User: What surface does this 66-residue minibinder cover on its target, a VWA-like domain-containing protein from a Gammaproteobacteria bacterium?

Target: MIVAVDTSGSISETEIEQFISEIDAIKSLLRARITLLACDAGLAPDCPWVFESWDEFRLPGNIIGGGGTRFTPVFDWADMQDSAPDLLVYFTDADGPFPQQMPQYPVLWLVKGKTAVPWGQRVQLN

Starting binder: DRAAIRRLRRKIREKTGETRRWRRRFAAAYASGSPQAAELERIALFLEDILDLLQKTLGVVERQAQ

Structure prediction before any mutation:
């Protein structure tokens, strides 16, 4: 399971922490391994952070962001892995350029604000 | 995994009940003009968001188990 967080600065650290806490609960219910990615205009330099099924899922220390909004780097990273994720969850305000092609795995966009997503499933956050 | 599906369904039932209770509290506070209505609305909206996430996650897990 891949979890991606938009770190462009449009979403507060408090909102990100609340998201991480709720995904940790889902991780426990699924007994899932989580790979965390942080992305503004590109992937954060310390990506990925891996949380095994027995680890607590938590936000690492200060993640450097604020450099714009692109989603493609997350999907390019996922496409380079040996196997596709069974699920990708993306927390964002959806205010940036999207990959043109939908991936072959399910994507849940957790969207802060009212912007639509071009594909995948959308969960409204507020 | 059927065990994961059962755990998700149980969590969804619990969260559904919790969400309904907080919506009732918000509705009462709003109708009475209580200063607490805004905070109760925030709590209810957050719970609704979590319930939607759980339901969509369950849908993904169920499709993959087929």
């Amino acid at each position: 399971m891949i979890v991606a967080v938009d770190t462009s600065g449009s979403i507060s650290e408090t909102e990100i922490e609340q998201f991480i806490s709720e995904i940790d609960a889902i991780k426990s219910l699924l007994r899932a391994r989580i790979t965390l990615l942080a992305c503004d205009a590109g992937l954060a330099p310390d990506c990925p952070w891996v949380f095994e099924s027995w680890d607590e899922f938590r936000l690492p220390g200060n993640i450097i962001g604020g450099g714009g909004t692109r989603f493609t780097p997350v999907f390019d990273w996922a496409d380079m892995q040996d196997s596709a994720p069974d699920l990708l969850v993306y927390f964002t305000d959806a205010d940036g350029p999207f990959p043109q092609q939908m991936p072959q795995y399910p994507v849940l966009w957790l969207v802060k604000g009212k912007t639509a997503v071009p594909w995948g499933q959308r969960v409204q956050l507020n | 995994d059927r065990a994961a599906i059962r755990r998700l369904r149980r969590k969804i039932r619990e969260k559904t009940g919790e969400t309904r209770r907080w919506r009732r509290r918000f509705a009462a506070a709003y109708a009475s003009g209580s200063p607490q209505a805004a905070e109760l609305e925030r709590i209810a909206l957050f719970l609704e968001d979590i319930l939607d996430l759980l339901q969509k996650t369950l849908g993904v897990v169920e499709r993959q188990a087929q």

Model: It covers a target helix running from Gln18 to Leu30, plus neighbouring strands and loops bearing Leu87, Leu108 and the tail from Gln121 to Asn126. The binder's first helix lies against target Leu29 and Leu30, while its second supplies most of the contacts. Every structure and outcome here is computed, not measured. Each round is compared with the reference, the best design so far.

User: What does A4I/V60S do?

Model: It ranks far worse, and no reliable pose emerges. In the reference, binder Ala4 rests on target Leu30, and binder Val60 on target Leu87 and Pro106. Isoleucine may crowd the first spot, or polar serine may cover the second poorly, but the pairing leaves the cause open.

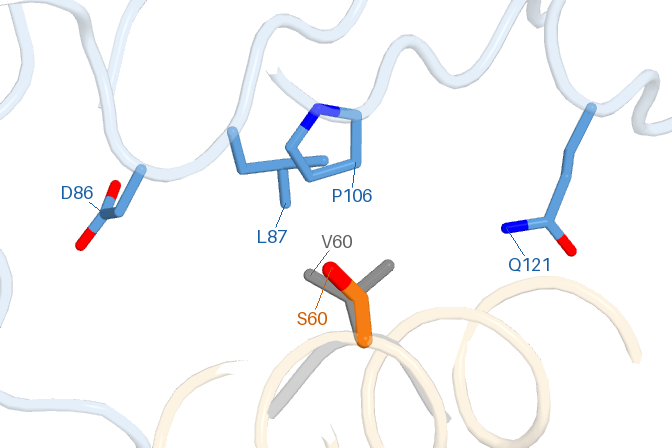
V60S laid onto the earlier pose near target Leu87 and Pro106, with the old side chain gray, the new one orange and target residues blue. The close-ups each come from a single predicted structure, whose polar contacts are dashed; only those that persist from model to model count as bonds in the text.

User: And T57V, in the second helix?

Model: This is predicted to improve binding and becomes the reference. Binder Thr57 only grazes target Ile26, Leu30 and Leu108, whereas valine settles against Ile26. Replacing a hydroxyl with a methyl keeps the shape and probably suits these nonpolar neighbours better.

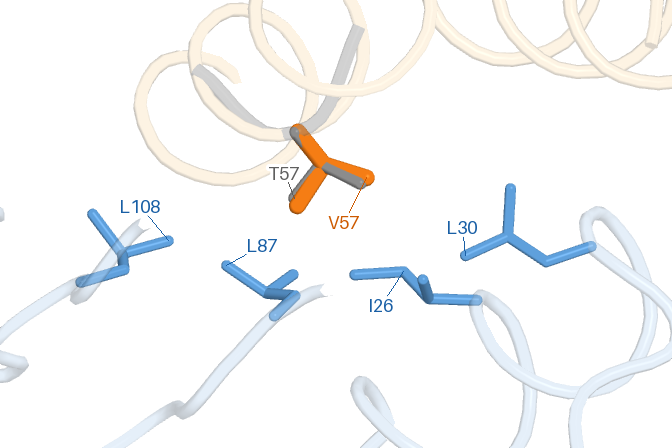
T57V with target Ile26, Leu30, Leu87 and Leu108.

User: How does K11L/F46I fare?

Model: It ranks about level, so the reference stays. At binder position 11, leucine lies on target Leu29 just as lysine does. At 46, isoleucine, like phenylalanine, only brushes the area around target Gln18. Neither mutation builds a substantial new contact of its own.

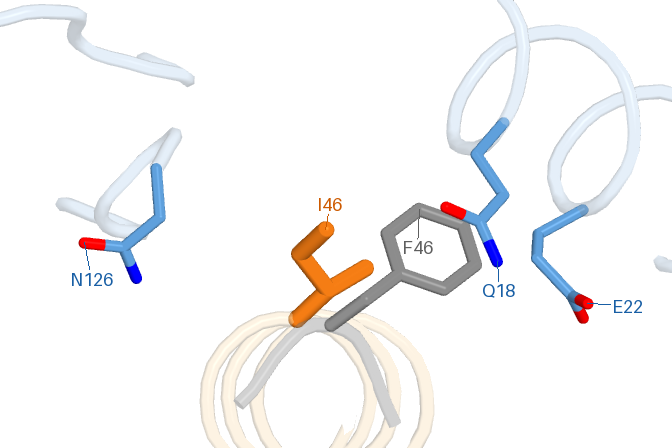
F46I with target Gln18, Glu22 and Asn126.

User: What about V61N/R63E?

Model: Computed binding goes down. Binder position 61 skims target Leu30 with either residue, while Glu63 loses arginine's faint touch on target Gln121. Binder Arg7 also stops packing against target Leu29. Asparagine may be too polar beside a leucine, though the charge reversal could matter too.

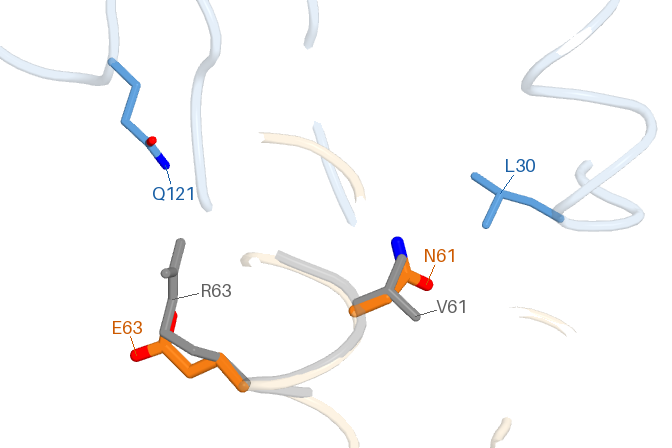
V61N/R63E with target Leu30 and Gln121.

User: What happens with R63N alone?

Model: The prediction is essentially unchanged, and the mutation is not kept. Binder Asn63 also has no lasting contact with the target, which suggests that arginine's brush with target Gln121 contributes little.

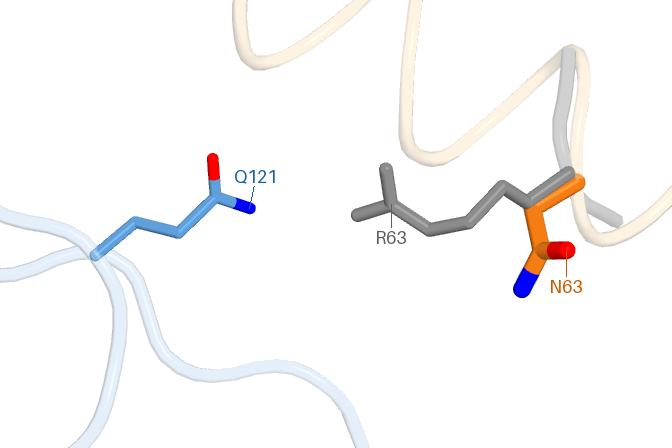
R63N with target Gln121.

User: How about A4E/L53A?

Model: The pair comes out far behind in the prediction, with no dependable placement of the binder. In the reference, binder Leu53 reaches target Ile26 and Leu110, so alanine would probably leave a cavity. Glutamate at binder position 4 also brings a charge toward target Leu30. Either could be responsible.

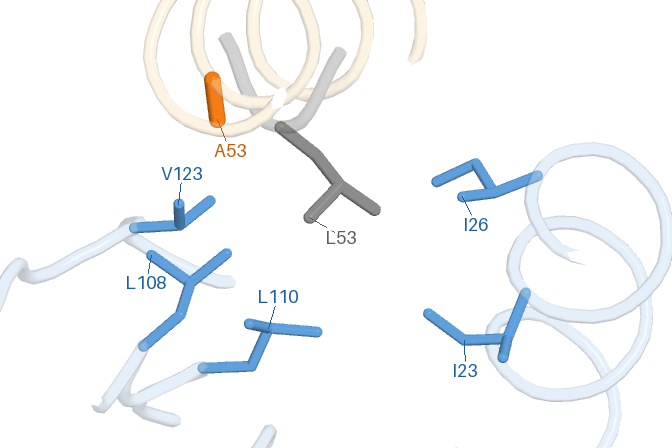
L53A laid onto the earlier pose near target Ile23, Ile26, Leu108, Leu110 and Val123.

User: What comes of D49E/K56Y?

Model: It is predicted to weaken binding greatly. Binder Glu49 keeps aspartate's hydrogen bonds to target Asn126 and adds packing there and on Leu125. Binder Tyr56 still meets target Leu108 and Gln121, but gives up lysine's contacts with Arg122 and Val123, including a hydrogen bond to the Arg122 backbone. That loss is the likelier cause, although it is not isolated.

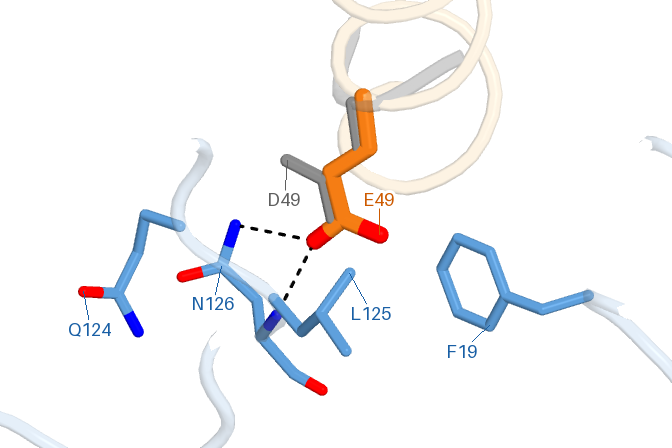
D49E with target Phe19, Gln124, Leu125 and Asn126.

User: And F46L?

Model: It ranks better and joins T57V in the reference. Binder Phe46 hardly reaches target Gln18 and Glu22, but leucine nestles against Gln18 and Phe19, perhaps fitting where a rigid ring cannot. Other contacts shift too. Binder Lys11 gains a salt bridge to target Glu22, and binder Asp49 trades its bond to the target Asn126 backbone for packing on Phe19 and Gln124.

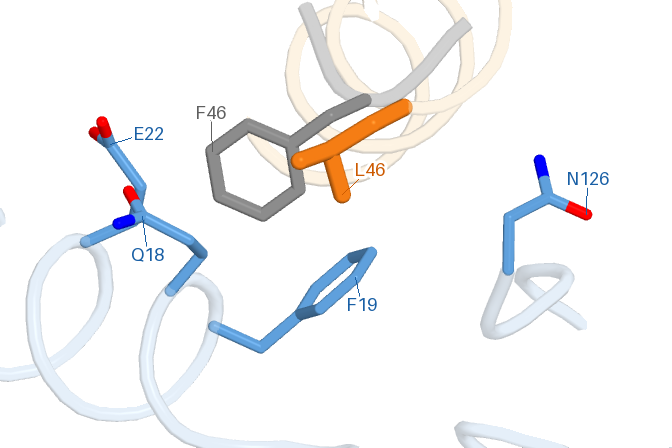
F46L with target Gln18, Phe19, Glu22 and Asn126.

User: Where does L46N/K56L land?

Model: It comes out behind in the prediction. Binder Asn46 makes a hydrogen bond to target Gln18 but loses leucine's packing there and on Phe19. Binder Leu56 stays against target Leu108 and Gln121, yet its side chain cannot bond to the Arg122 backbone. Both losses may contribute.

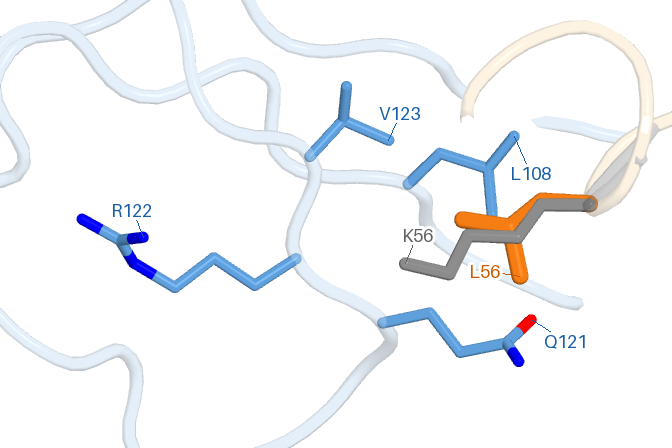
K56L with target Leu108, Gln121, Arg122 and Val123.

User: What is the effect of L46D/V57L?

Model: This is predicted to impair binding. Binder Asp46 leaves target Gln18 and Phe19 and merely grazes Asn126, and the salt bridge from binder Lys11 to target Glu22 disappears. Binder Leu57 adds target Leu108 to its contact with Ile26. Losing nonpolar cover on Phe19 is a plausible cause, though leucine's own effect remains unknown.

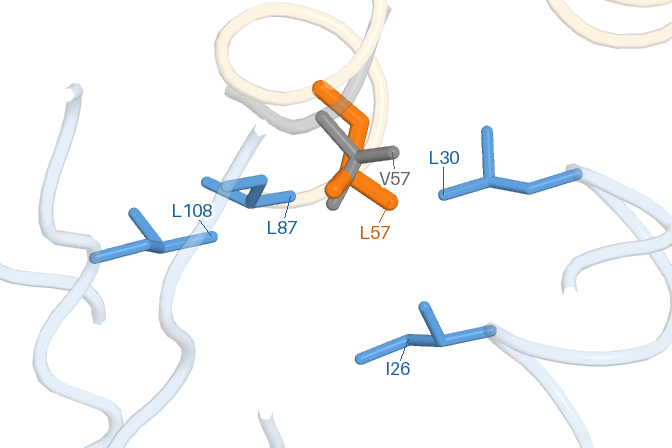
V57L with target Ile26, Leu30, Leu87 and Leu108.

User: What does L53F bring?

Model: Computed binding holds about steady, so leucine stays. In this reference, binder Leu53 touches target Ile26 and Val123. Phenylalanine also reaches target Phe19, Ile23, Val89, Leu108 and Leu110. The hydrophobic pocket seems to have room for a ring, but the wider contact earns no clear advantage.

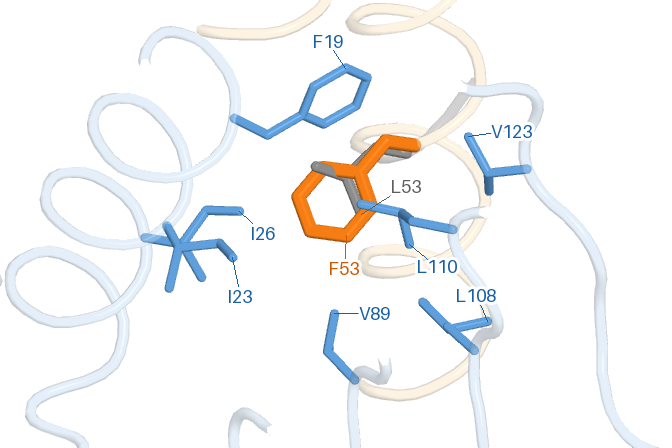
L53F with target Phe19, Ile23, Ile26, Val89, Leu108, Leu110 and Val123.

User: And D52H?

Model: It ranks worse. Binder Asp52 sits at the fringe of target Arg122 and Val123, and histidine presses onto Val123. Meanwhile, binder Lys56 shifts its hydrogen bond from the target Arg122 backbone to Gln121, and binder Asp49 lets go of target Gln124 while regaining a bond to Asn126. The larger residue may be unsettling its neighbours.

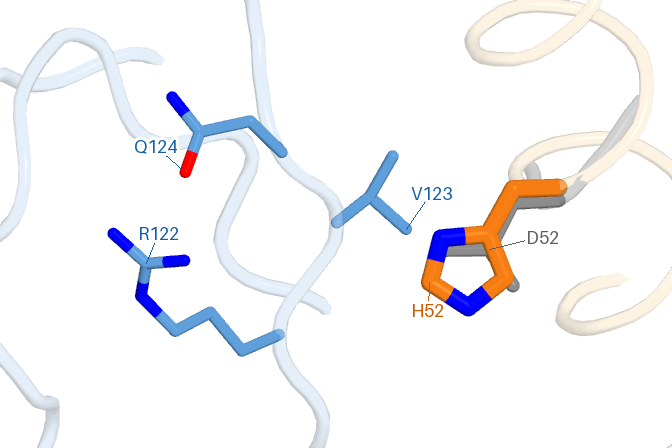
D52H with target Arg122, Val123 and Gln124.

User: How does R7V, in the first helix, turn out?

Model: Computed binding drops sharply, and the pose becomes uncertain. Binder Arg7 lies along target Leu29 and hydrogen-bonds to its backbone, despite the like charge of target Arg31 nearby. Valine has neither the reach nor a side-chain donor. As the only mutation, it points to arginine as an anchor.

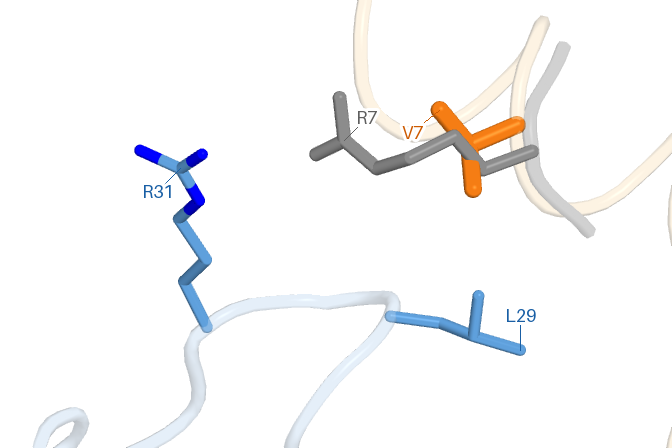
R7V with target Leu29 and Arg31.

User: What about D52E?

Model: It is predicted to weaken binding, even though the charge is preserved. Like histidine, glutamate leans on target Val123. Again binder Lys56 loses its bond to the target Arg122 backbone, and binder Asp49 leaves target Gln124. The shared pattern suggests that extra length at position 52 is the problem.

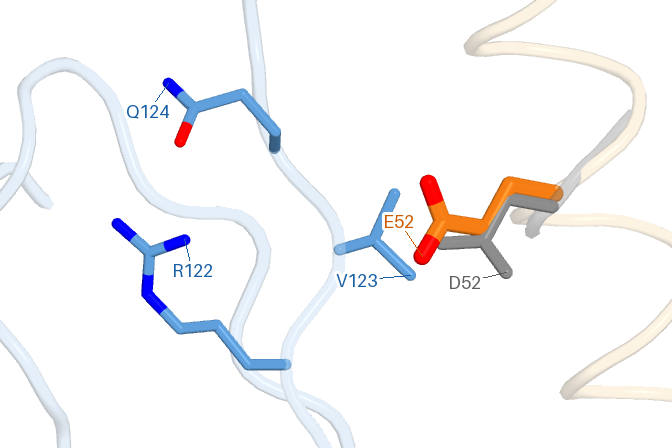
D52E with target Arg122, Val123 and Gln124.

User: How does I50K/K56D compare?

Model: It falls far behind in the prediction. Binder Lys50 forms a salt bridge with target Glu22 but loses isoleucine's contact with Phe19, and binder Lys11 and Lys15 both lose their bridges to Glu22. Binder Asp56 touches target Leu108 and Val123 but no longer bonds to the Arg122 backbone. The new ion pair seems to displace existing ones, though the two mutations cannot be separated.

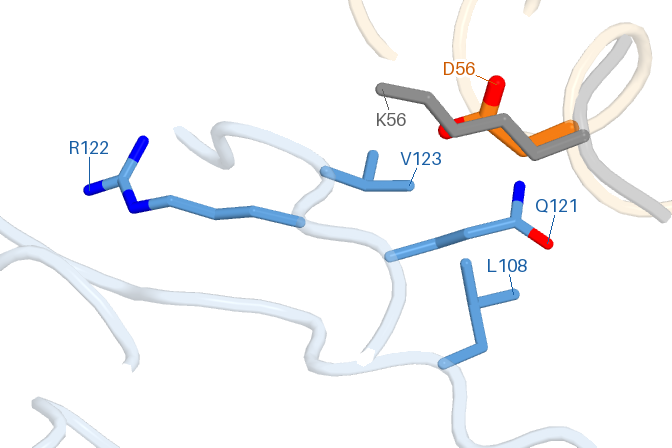
K56D with target Leu108, Gln121, Arg122 and Val123.

User: And A4G/K11R?

Model: This is predicted to strengthen binding, and both mutations are kept. Binder Arg11 retains lysine's salt bridge to target Glu22 and its contact with Leu29, and adds Ala25. Binder Gly4 only skims target Leu29 and Leu30, where alanine rests on Leu30. Elsewhere, binder Leu54 and Gln64 gain packing on target Glu22 and Asp86, respectively, while binder Lys15 loses its bridge. Arginine's broader contact may explain the gain, but glycine could contribute.

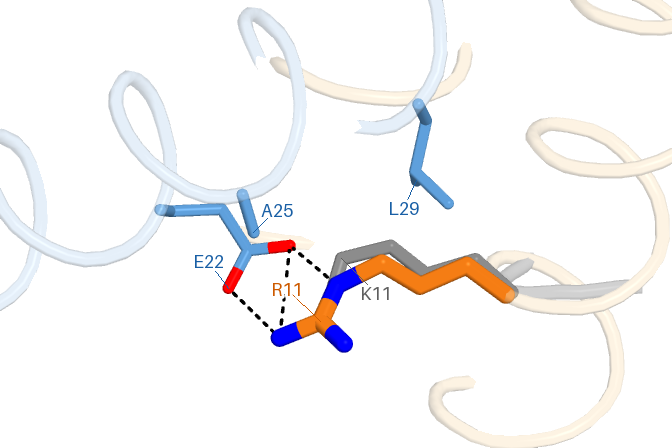
K11R with target Glu22, Ala25 and Leu29.

User: Which design is best overall?

Model: The one carrying A4G/K11R/F46L/T57V. It ranks far better than the start, and its predicted interface is confident.

Final binder: DRAGIRRLRRRIREKTGETRRWRRRFAAAYASGSPQAAELERIALLLEDILDLLQKVLGVVERQAQ

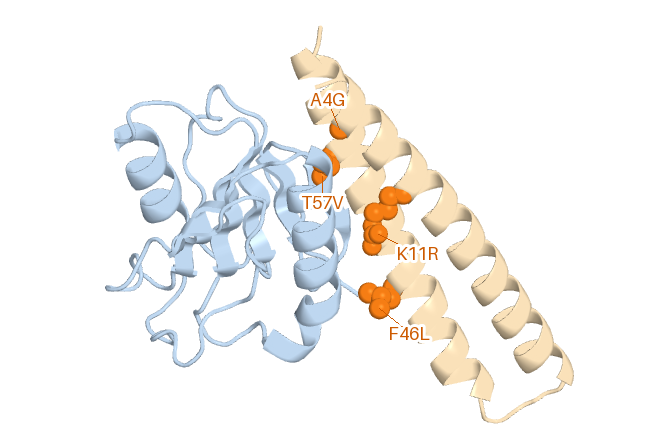
The final complex, with the target pale blue, the binder pale orange and side chains that differ from the start as orange spheres.

User: So what does this target want from a binder?

Model: The predictions favor a nonpolar stripe along the binder's second helix. Leu46 and Ile50 cover target Phe19, while Leu53, Leu54 and Val57 cover target Ile26. Further along, binder Val60 meets target Leu87 and Pro106, and binder Val61 meets target Leu30. Single mutations support leucine at 46 and valine at 57, and position 53 accepts leucine or phenylalanine.

Around that stripe, they favor long polar side chains. Binder Arg7, Lys56 and Gln64 bond to the target backbone at Leu29, Arg122 and Asp86, respectively, and binder Arg11 pairs with target Glu22.

They disfavor valine at binder position 7 and residues longer than aspartate at 52. On weaker evidence from paired mutations, they also disfavor polar residues in the stripe, alanine at 53, bulk at 4 and replacing Lys56. Added contacts appear to count for little when they cost these anchors.